# Mutating a nanobody against an Alloalcanivorax phosphatase

The target is a TIGR01244 family phosphatase from Alloalcanivorax, or possibly one domain of it.

Target sequence: MSDVTHLTPDLAVSPQLRPEDMAGLARAGFRVVINNRPDGESEDQPDHRTMEEAARAAGLAYHYQPVVASEIDDDDARRFAELIRQQPGPVLAFCRTGNRCGKLWERARTLNP

Starting nanobody, numbered sequentially rather than by an antibody scheme: QVQLVESVGGLVQPGDSLRLSCAASGPNFDSYSFAWFRQVPGKEREFVSHILDNGMRFYADSVEGRFTISRDSAKRTVYLQMNTLAPEDTAAYYCAAFDITRGFYPDPSKADSWGQGTLVTVSS

Predicted structure:
Amino acid sequence: MSDVTHLTPDLAVSPQLRPEDMAGLARAGFRVVINNRPDGESEDQPDHRTMEEAARAAGLAYHYQPVVASEIDDDDARRFAELIRQQPGPVLAFCRTGNRCGKLWERARTLNP
Amino acid sequence: QVQLVESVGGLVQPGDSLRLSCAASGPNFDSYSFAWFRQVPGKEREFVSHILDNGMRFYADSVEGRFTISRDSAKRTVYLQMNTLAPEDTAAYYCAAFDITRGFYPDPSKADSWGQGTLVTVSS
Repeated sequence: MSDVTHLTPDLAVSPQLRPEDMAGLARAGFRVVINNRPDGESEDQPDHRTMEEAARAAGLAYHYQPVVASEIDDDDARRFAELIRQQPGPVLAFCRTGNRCGKLWERARTLNP
Repeated sequence: QVQLVESVGGLVQPGDSLRLSCAASGPNFDSYSFAWFRQVPGKEREFVSHILDNGMRFYADSVEGRFTISRDSAKRTVYLQMNTLAPEDTAAYYCAAFDITRGFYPDPSKADSWGQGTLVTVSS
């Protein structure tokens, strides 16, 4: 079900996760999950607190940094990159399709190559 | 342990599809994750795709949306479906097996086994 894309050796991006995916991510060696998807984008979307509880139960650090694709700016990208740099290990970021996560990273790379 | 044999590759045209298989023999197929790497002469092996024992699938950015990895425990085989092939996909393709504890991003220096490689050529 989860098709994950490696952007770097330490960063991958994913479509929407489910709470039950967190244990598999931890076993795969991820240390951190970043949720870039604002609550309420679809009826079947787990809210960010449900995802946080599942991530923490699996031993993963969890961060909620929601962005709207048409409103992504330089500050969003800088915050995303700085958060990733501070982490102790591999990061998975997700949104609805993974596209927002990828755009955040690409913009951040352009700002500070 | 596990020994890996890739299927015969091929010569195809841009836009074509090709499916590679990697037959695994030996014990404990379900204890491994599997990856595909590719190599152009004079360059280092490049990560293509990785599939964990639980079925979670990973892709390099360059192949996402075009390639699909899968595994079949009954047949003890790993597959790489390659769609919309382009000349930049020309390479020797290798399957590799990793202990599931090696996790996140498969390091080629830590593979437990490699196949012998199979050549895929995409021409005009």

All structures here are computed, not measured, so every effect on binding is a prediction.

## Mutant 1

The starting binder, our first incumbent, receives N54H in CDR2 and F104P and Y105F in CDR3. Asn54 grazes target Gly24 and Arg27, while Tyr105 rests on target His6. Phe104 lies against the target's His6, Pro9, Phe30, Pro90 and their neighbors.

After these mutations, the binder is predicted to bind far more loosely, and the incumbent stays. No reliable pose emerges. Losing the well-surrounded Phe104 ring may contribute, but its effect is not isolated.

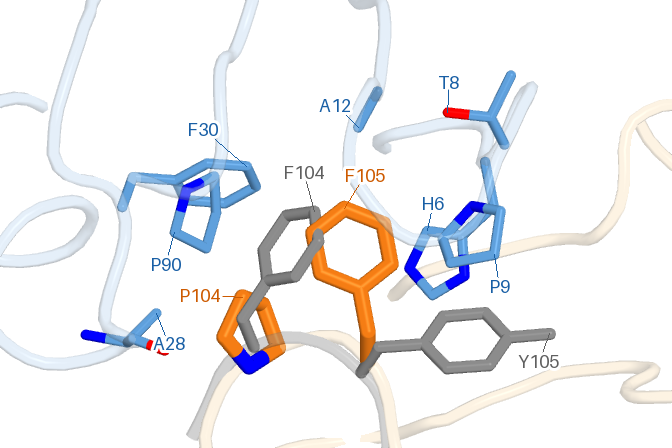
F104P and Y105F near target His6, Pro9 and Phe30, with old side chains gray, new ones orange and target residues blue. These views use one predicted model apiece and draw its polar contacts as dashes; the text follows the consensus of the predictions, so the two can differ.

## Mutant 2

Next come L52R, N54K, F58H and F104Q. In CDR2, Leu52 touches target Ala28, Asn54 is peripheral, and Phe58 meets target Val4, His6 and Phe30. Phe104 is again replaced.

The modeled grip is greatly loosened, with no dependable placement, and the mutant is discarded. Polar groups probably suit this largely nonpolar patch poorly, and the added positive charges may repel target Arg27.

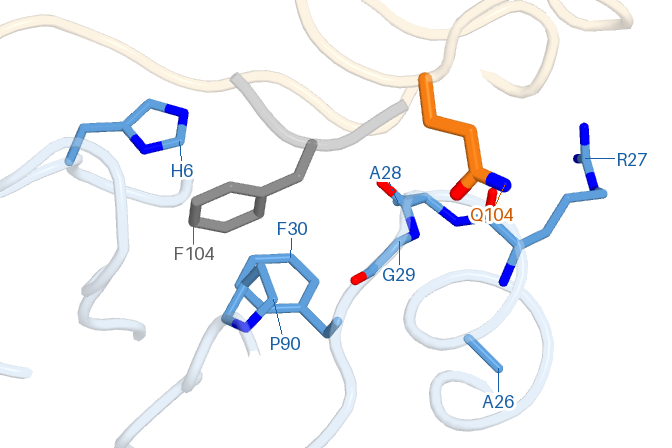
F104Q in an overlay of the two designs, near target His6, Phe30 and Pro90.

## Mutant 3

This mutant combines L52F, M56K, G103S and Y105G. Binder Leu52 and, faintly, Gly103 touch target Ala28. Met56 lies on target Leu25, and Tyr105 on target His6.

With these mutations, the complex is expected to be much less stable, so none is kept. The binder finds no convincing position. Placing a charge beside a leucine and removing an aromatic ring could both be costly.

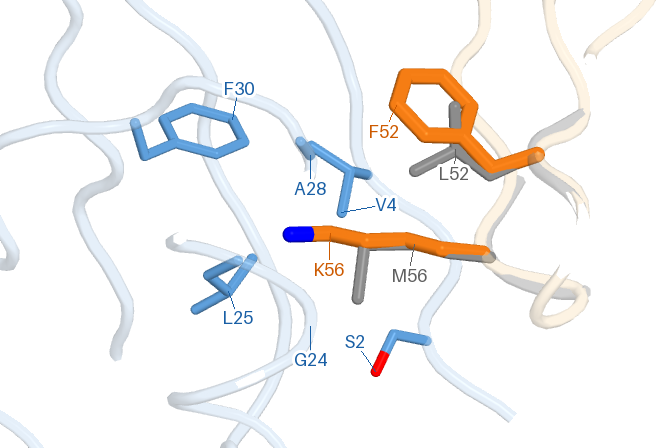
M56K and L52F in an overlay, near target Leu25, Ala28 and Phe30.

## Mutant 4

F58L alone changes the CDR2 ring that contacts target Val4, His6 and Phe30.

After F58L, the binder is predicted to bind more loosely, and Phe58 stays. The pose becomes uncertain. Leucine is also hydrophobic, so the site appears to need the size or flat face of phenylalanine.

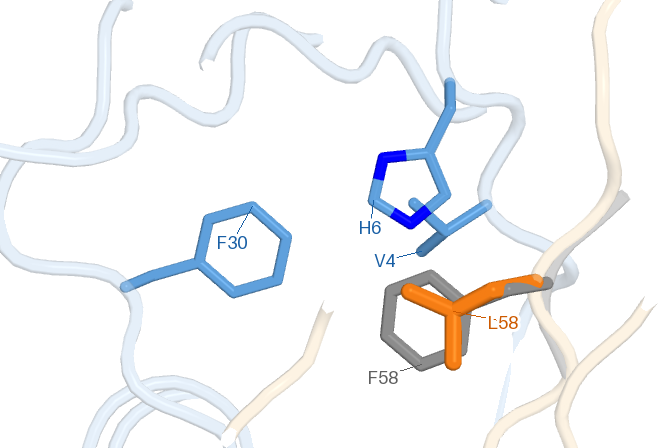
F58L beside target Val4, His6 and Phe30.

## Mutant 5

The binder is altered by N54T, T101Y and F104W. Asn54 skims the target, and Thr101 in CDR3 has no lasting contact. Phe104 packs broadly and forms a backbone hydrogen bond with target Ala28.

The predicted grip tightens, and this mutant becomes the incumbent. Tyr101 now lies against target Arg27, which Thr54 only brushes. Trp104 keeps the bond to Ala28 but packs only on target His6. An aromatic ring against arginine is a plausible source of the gain, although the three mutations cannot be separated.

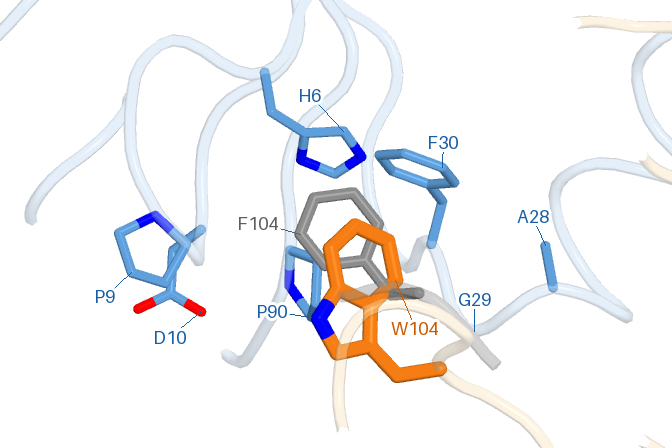
F104W among target His6, Pro9, Ala28 and Phe30.

## Mutant 6

P106F replaces a CDR3 proline that touches target His6.

With P106F, the modeled complex is far more stable, and the mutation is carried forward. Phe106 reaches target Pro9 as well as His6. Binder Tyr105 gains a hydrogen bond to His6 and takes over from Trp104 the backbone bond to target Ala28, while binder Phe58 trades His6 for target Leu25. The new ring probably covers more surface, and removing proline may let the loop settle more favorably.

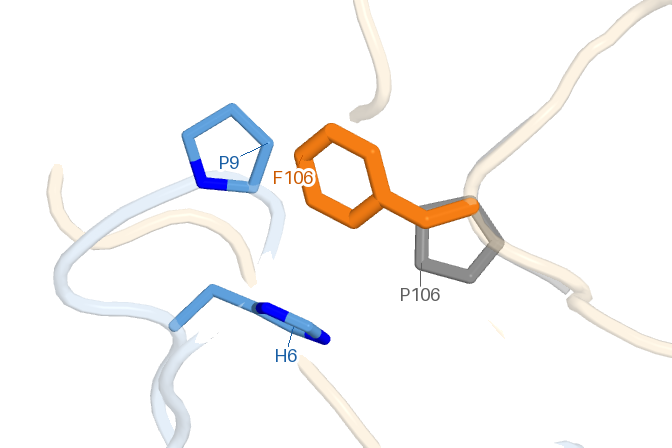
P106F beside target His6 and Pro9.

## Mutant 7

The mutations are L52Y, R57S, Y59F and Y101E. Binder Leu52 touches target Ala28, and Tyr101 target Arg27. In CDR2, Arg57 forms a salt bridge with target Asp3, and Arg57 and Tyr59 pair their backbones with the target strand at Val4 and His6.

After these changes, predicted binding is much looser, and the incumbent stands. No trustworthy pose remains. Serine cannot supply the salt bridge, which is one possible cause among several.

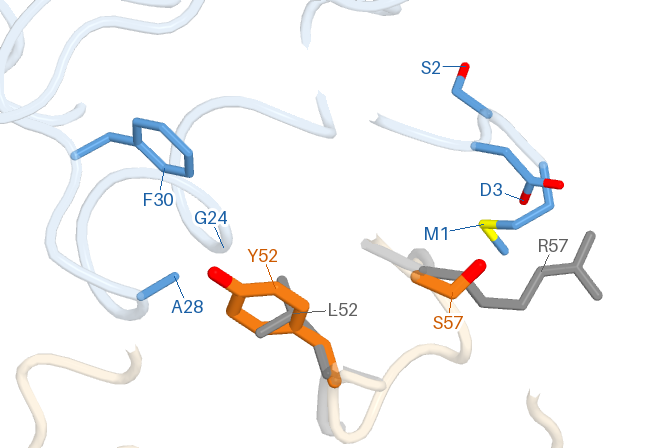
L52Y and R57S in an overlay, near target Asp3, Ala28 and Phe30.

## Mutant 8

The binder is altered by M56L, G103A and W104F. Met56 currently contacts target Val4, Asp21 and Leu25, and Gly103 grazes target residues 27 to 29. Trp104 lies on target His6, Gly29, Phe30 and Pro90.

Its computed grip is greatly loosened, with no settled pose, and it is set aside. Each change is chemically modest, which suggests that this interface depends on precise shape.

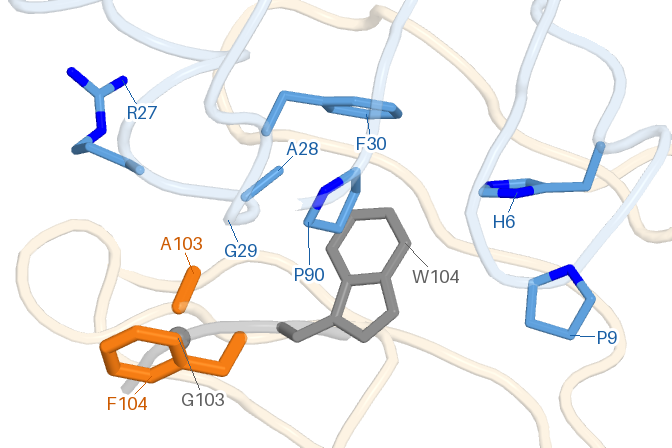
W104F and G103A near target Ala28, Gly29, Phe30 and Pro90.

## Mutant 9

This mutant carries L52F, D53S, Y105L and F106S. In CDR2, Leu52 touches target Ala28 and Asp53 forms a salt bridge with target Arg27. Tyr105 and Phe106 both meet target His6.

The complex is predicted to be far less stable, and the mutant is dropped. The binder adopts a different pose: Ser53 has no steady partner, Phe52 meets target Thr5 and Leu7, Leu105 meets target Gly102, Trp105 and Glu106, and Ser106 hydrogen-bonds to target Arg109. These new contacts apparently cannot compensate for the lost salt bridge and rings.

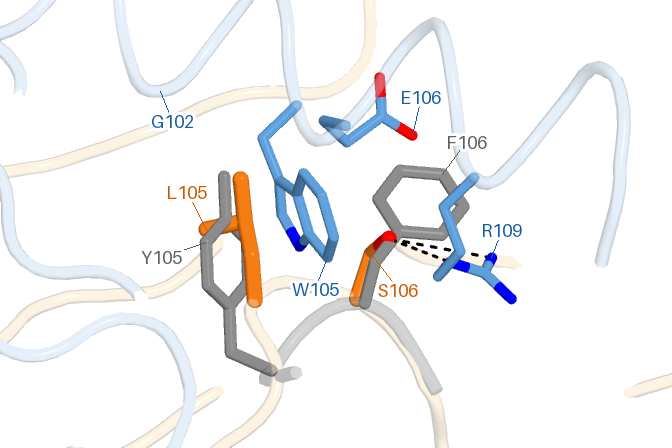
Y105L and F106S in an overlay, with target Gly102, Trp105, Glu106 and Arg109.

## Mutant 10

Here the mutations are T54N, I100S, W104Y and F106P. Binder Thr54 and Ile100 only brush target Arg27, whereas Trp104 and Phe106 both pack against target His6.

After these mutations, the binder is expected to bind far more loosely, and no clear pose is found. The incumbent remains. Undoing the favorable P106F probably accounts for part of the loss.

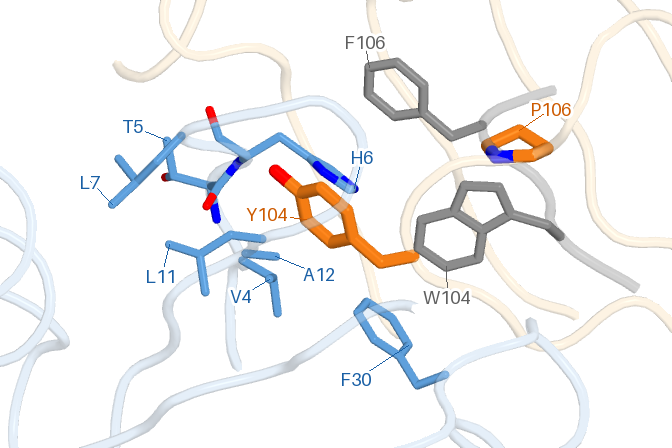
W104Y and F106P in an overlay, near target His6 and Phe30.

## Mutant 11

The binder is altered by L52G, F58Y, Y105W and F106I. Leu52 contacts target Ala28, and Phe58 target Val4, Leu25 and Phe30. Tyr105 hydrogen-bonds to target His6, which Phe106 also touches.

The predicted grip weakens sharply, leaving the placement unresolved, and nothing is kept. Glycine may leave a gap, while the enlarged side chains may crowd their sites.

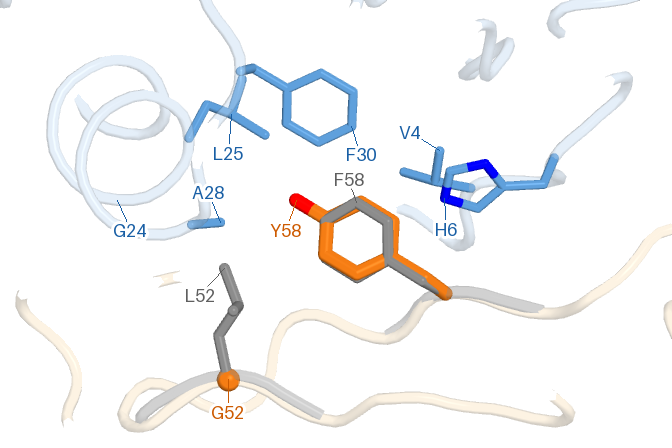
F58Y and L52G in an overlay, near target Val4, Leu25, Ala28 and Phe30.

## Mutant 12

This mutant combines F29V in CDR1 with G103A and K110A in CDR3. Of the original residues, only Gly103 has even a light, steady contact, with target residues 27 to 29.

The modeled complex is less stable, so the incumbent holds. Ala103 brushes only target Ala28, and Val29 and Ala110 make no steady contact. Binder Phe58 regains target His6, but Tyr105 loses its backbone bond to Ala28. An indirect change in loop shape could be responsible.

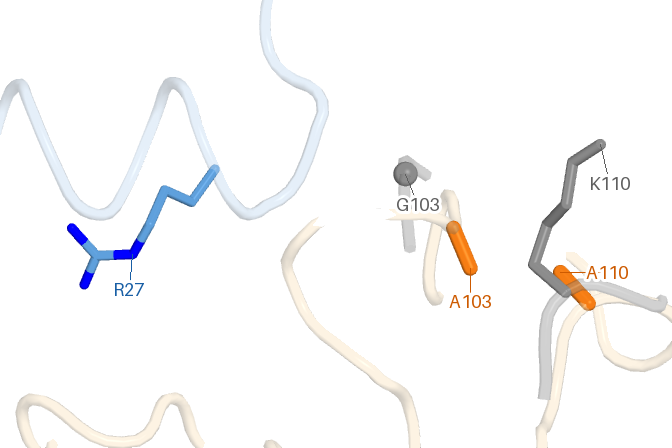
G103A and K110A, shown with target Arg27.

## Mutant 13

D99S changes a CDR3 aspartate with no persistent target contact.

After D99S, the binder is predicted to bind about as before, and the incumbent is retained. Ser99 also stays clear of the target, although neighboring Ile100 now packs on target Arg27. The charge at position 99 seems to matter little.

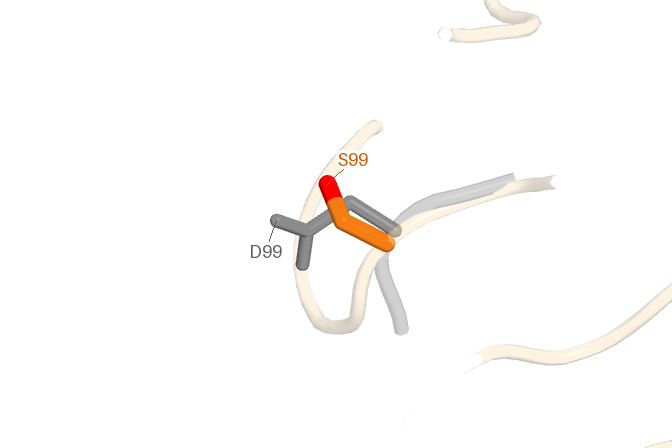
D99S, with no target residue close enough to draw.

## Mutant 14

The binder is altered by Y101T, W104P and F106P. Tyr101 rests on target Arg27, Trp104 on target His6, Gly29, Phe30 and Pro90, and Phe106 on target His6 and Pro9.

Its computed grip loosens, and the mutant is rejected. Thr101 and Pro106 have no steady contacts, and binder Met56 leaves target Val4 and Asp21. Pro104, however, still packs on Gly29, Phe30 and Pro90 and makes a backbone hydrogen bond to His6. Proline can thus fit at 104, and the loss more likely reflects reduced aromatic coverage overall.

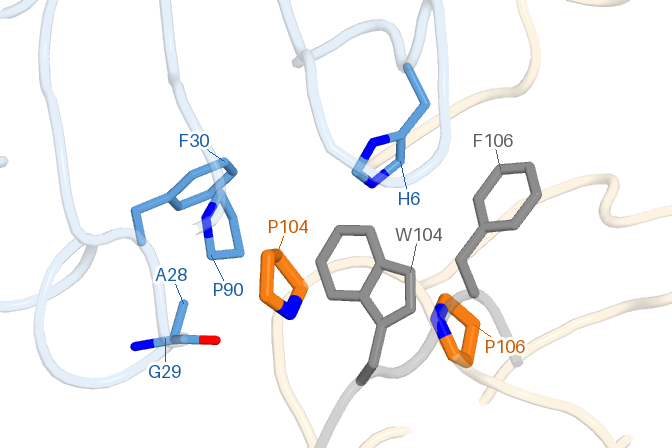
W104P and F106P in an overlay, with target His6, Gly29, Phe30 and Pro90.

## Mutant 15

All of D99S, I100P, R102K and S109G lie in CDR3. Ile100 grazes target Arg27, and the other original residues have no steady partners.

With these mutations, the complex is predicted to be more stable, and this becomes the incumbent. Pro100 packs on Arg27, while Ser99, Lys102 and Gly109 stay off the target. Binder Tyr101 gains a backbone bond with Arg27, and Trp104 hydrogen-bonds to the backbone of target Pro9. Binder Met56 and Phe58 leave target Leu25, and Phe58 returns to target His6. Proline may hold the loop in a shape that favors the new bonds.

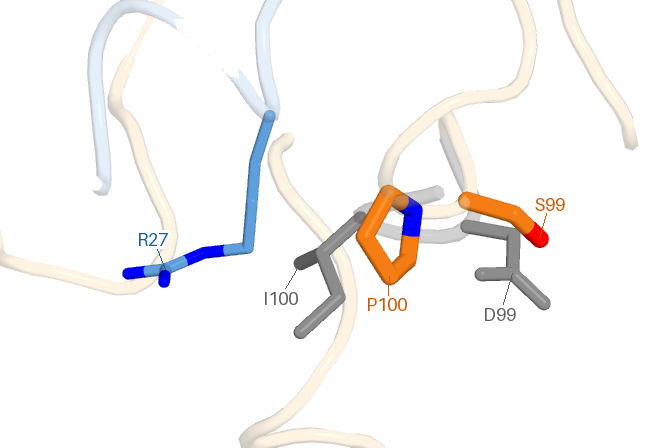
I100P and D99S, shown with target Arg27.

## Mutant 16

P100T alone replaces the binder proline lying against target Arg27.

After P100T, the binder is expected to bind more loosely, so Pro100 stays. Thr100 still packs on Arg27, but the hydrogen bonds just gained by Tyr101 and Trp104 disappear, and Met56 and Phe58 return to target Leu25. This supports the inference that proline helps by shaping the loop.

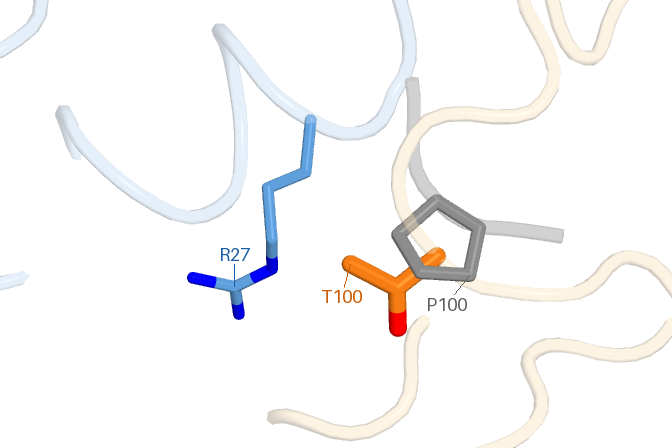
P100T beside target Arg27.

## Mutant 17

CDR2 is altered by L52R, D53F, R57Y and F58Y. Binder Asp53 and Arg57 form salt bridges with target Arg27 and Asp3, respectively. Leu52 touches target Ala28, and Phe58 target Val4, His6 and Phe30.

The modeled grip is greatly loosened, and the incumbent stays. No credible pose is found, plausibly because the complementary charges are gone and Arg52 adds a positive charge near Arg27.

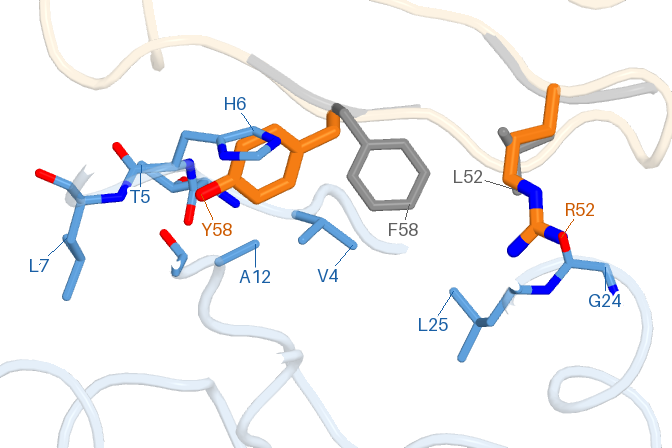
L52R and F58Y in an overlay, near target Val4, His6 and Ala28.

## Mutant 18

F58L returns, now with the remodeled CDR3. Binder Phe58 again contacts target Val4, His6 and Phe30.

With F58L, the predicted complex is far less stable, and phenylalanine is retained. Leu58 keeps Val4 and Phe30 but misses His6, and binder Trp104 loses a hydrogen bond to target Asp10. Small gains elsewhere, including Met56 on target Leu25, do not compensate. Phe58 itself lacks the His6 contact in mutant 6, so overall filling of the site probably matters more than that one contact.

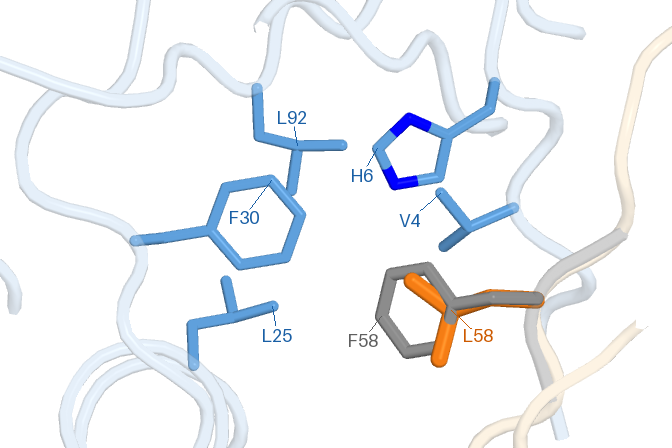
F58L among target Val4, His6, Leu25, Phe30 and Leu92.

## Mutant 19

This mutant combines R57K, F58R, W104F and Y105W. Binder Arg57 engages target Met1, Asp3 and Val4, and Phe58 sits against target Phe30. Trp104 hydrogen-bonds to target Pro9 and Asp10, and Tyr105 to target His6 and Ala28.

After these mutations, predicted binding is far looser, with no reliable pose, and the incumbent stands. Arg58 brings charge to a nonpolar site and Phe104 lacks tryptophan's hydrogen-bond donor, either of which could contribute.

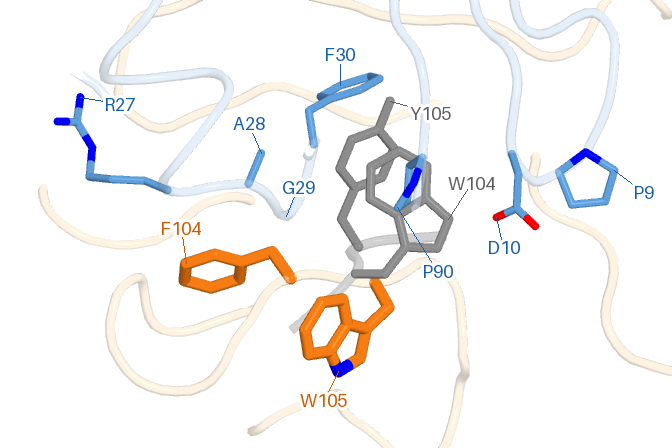
W104F and Y105W in an overlay, near target Pro9, Asp10, Ala28 and Phe30.

## What the target wants from a binder

The best design is mutant 15, which carries N54T, D99S, I100P, T101Y, R102K, F104W, P106F and S109G. Its interface is modeled with confidence, and it is predicted to bind far more tightly than the starting nanobody.

Final sequence: QVQLVESVGGLVQPGDSLRLSCAASGPNFDSYSFAWFRQVPGKEREFVSHILDTGMRFYADSVEGRFTISRDSAKRTVYLQMNTLAPEDTAAYYCAAFSPYKGWYFDPGKADSWGQGTLVTVSS

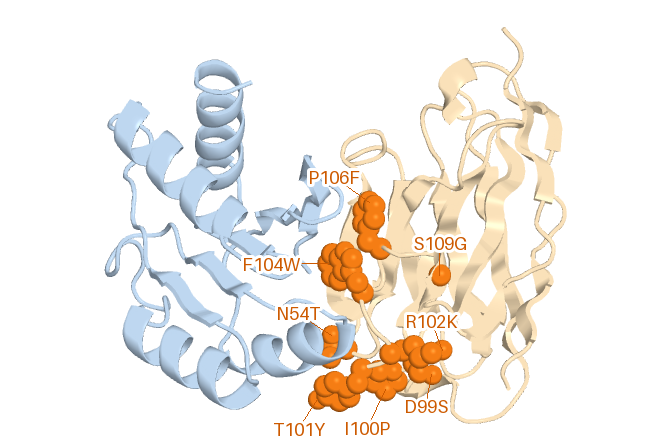
The final complex, with the target pale blue, the binder pale orange and side chains that differ from the start as orange spheres.

In CDR2, the predictions favor backbone pairing of residues 57 and 59 with the target strand at Val4 and His6. They favor keeping Arg57 opposite target Asp3, Asp53 opposite target Arg27, and nonpolar Leu52 and Met56, although none is tested alone. Phe58 has direct support, since leucine fares worse in both backgrounds.

In CDR3, they favor aromatic side chains around target His6: Trp104 reaching toward target Phe30 and Pro90, Tyr105 supplying hydrogen bonds, and Phe106 covering target Pro9. Beside target Arg27, they favor a rigid Pro100 followed by Tyr101. Single mutations support Phe106 and Pro100, while the case for the others rests on combinations.

The predictions disfavor shrinking these rings, putting charge into the nonpolar patch or removing the salt bridges. Even conservative changes, and changes away from the contact surface, call for caution, because the fit appears to depend on the shape of the whole loop.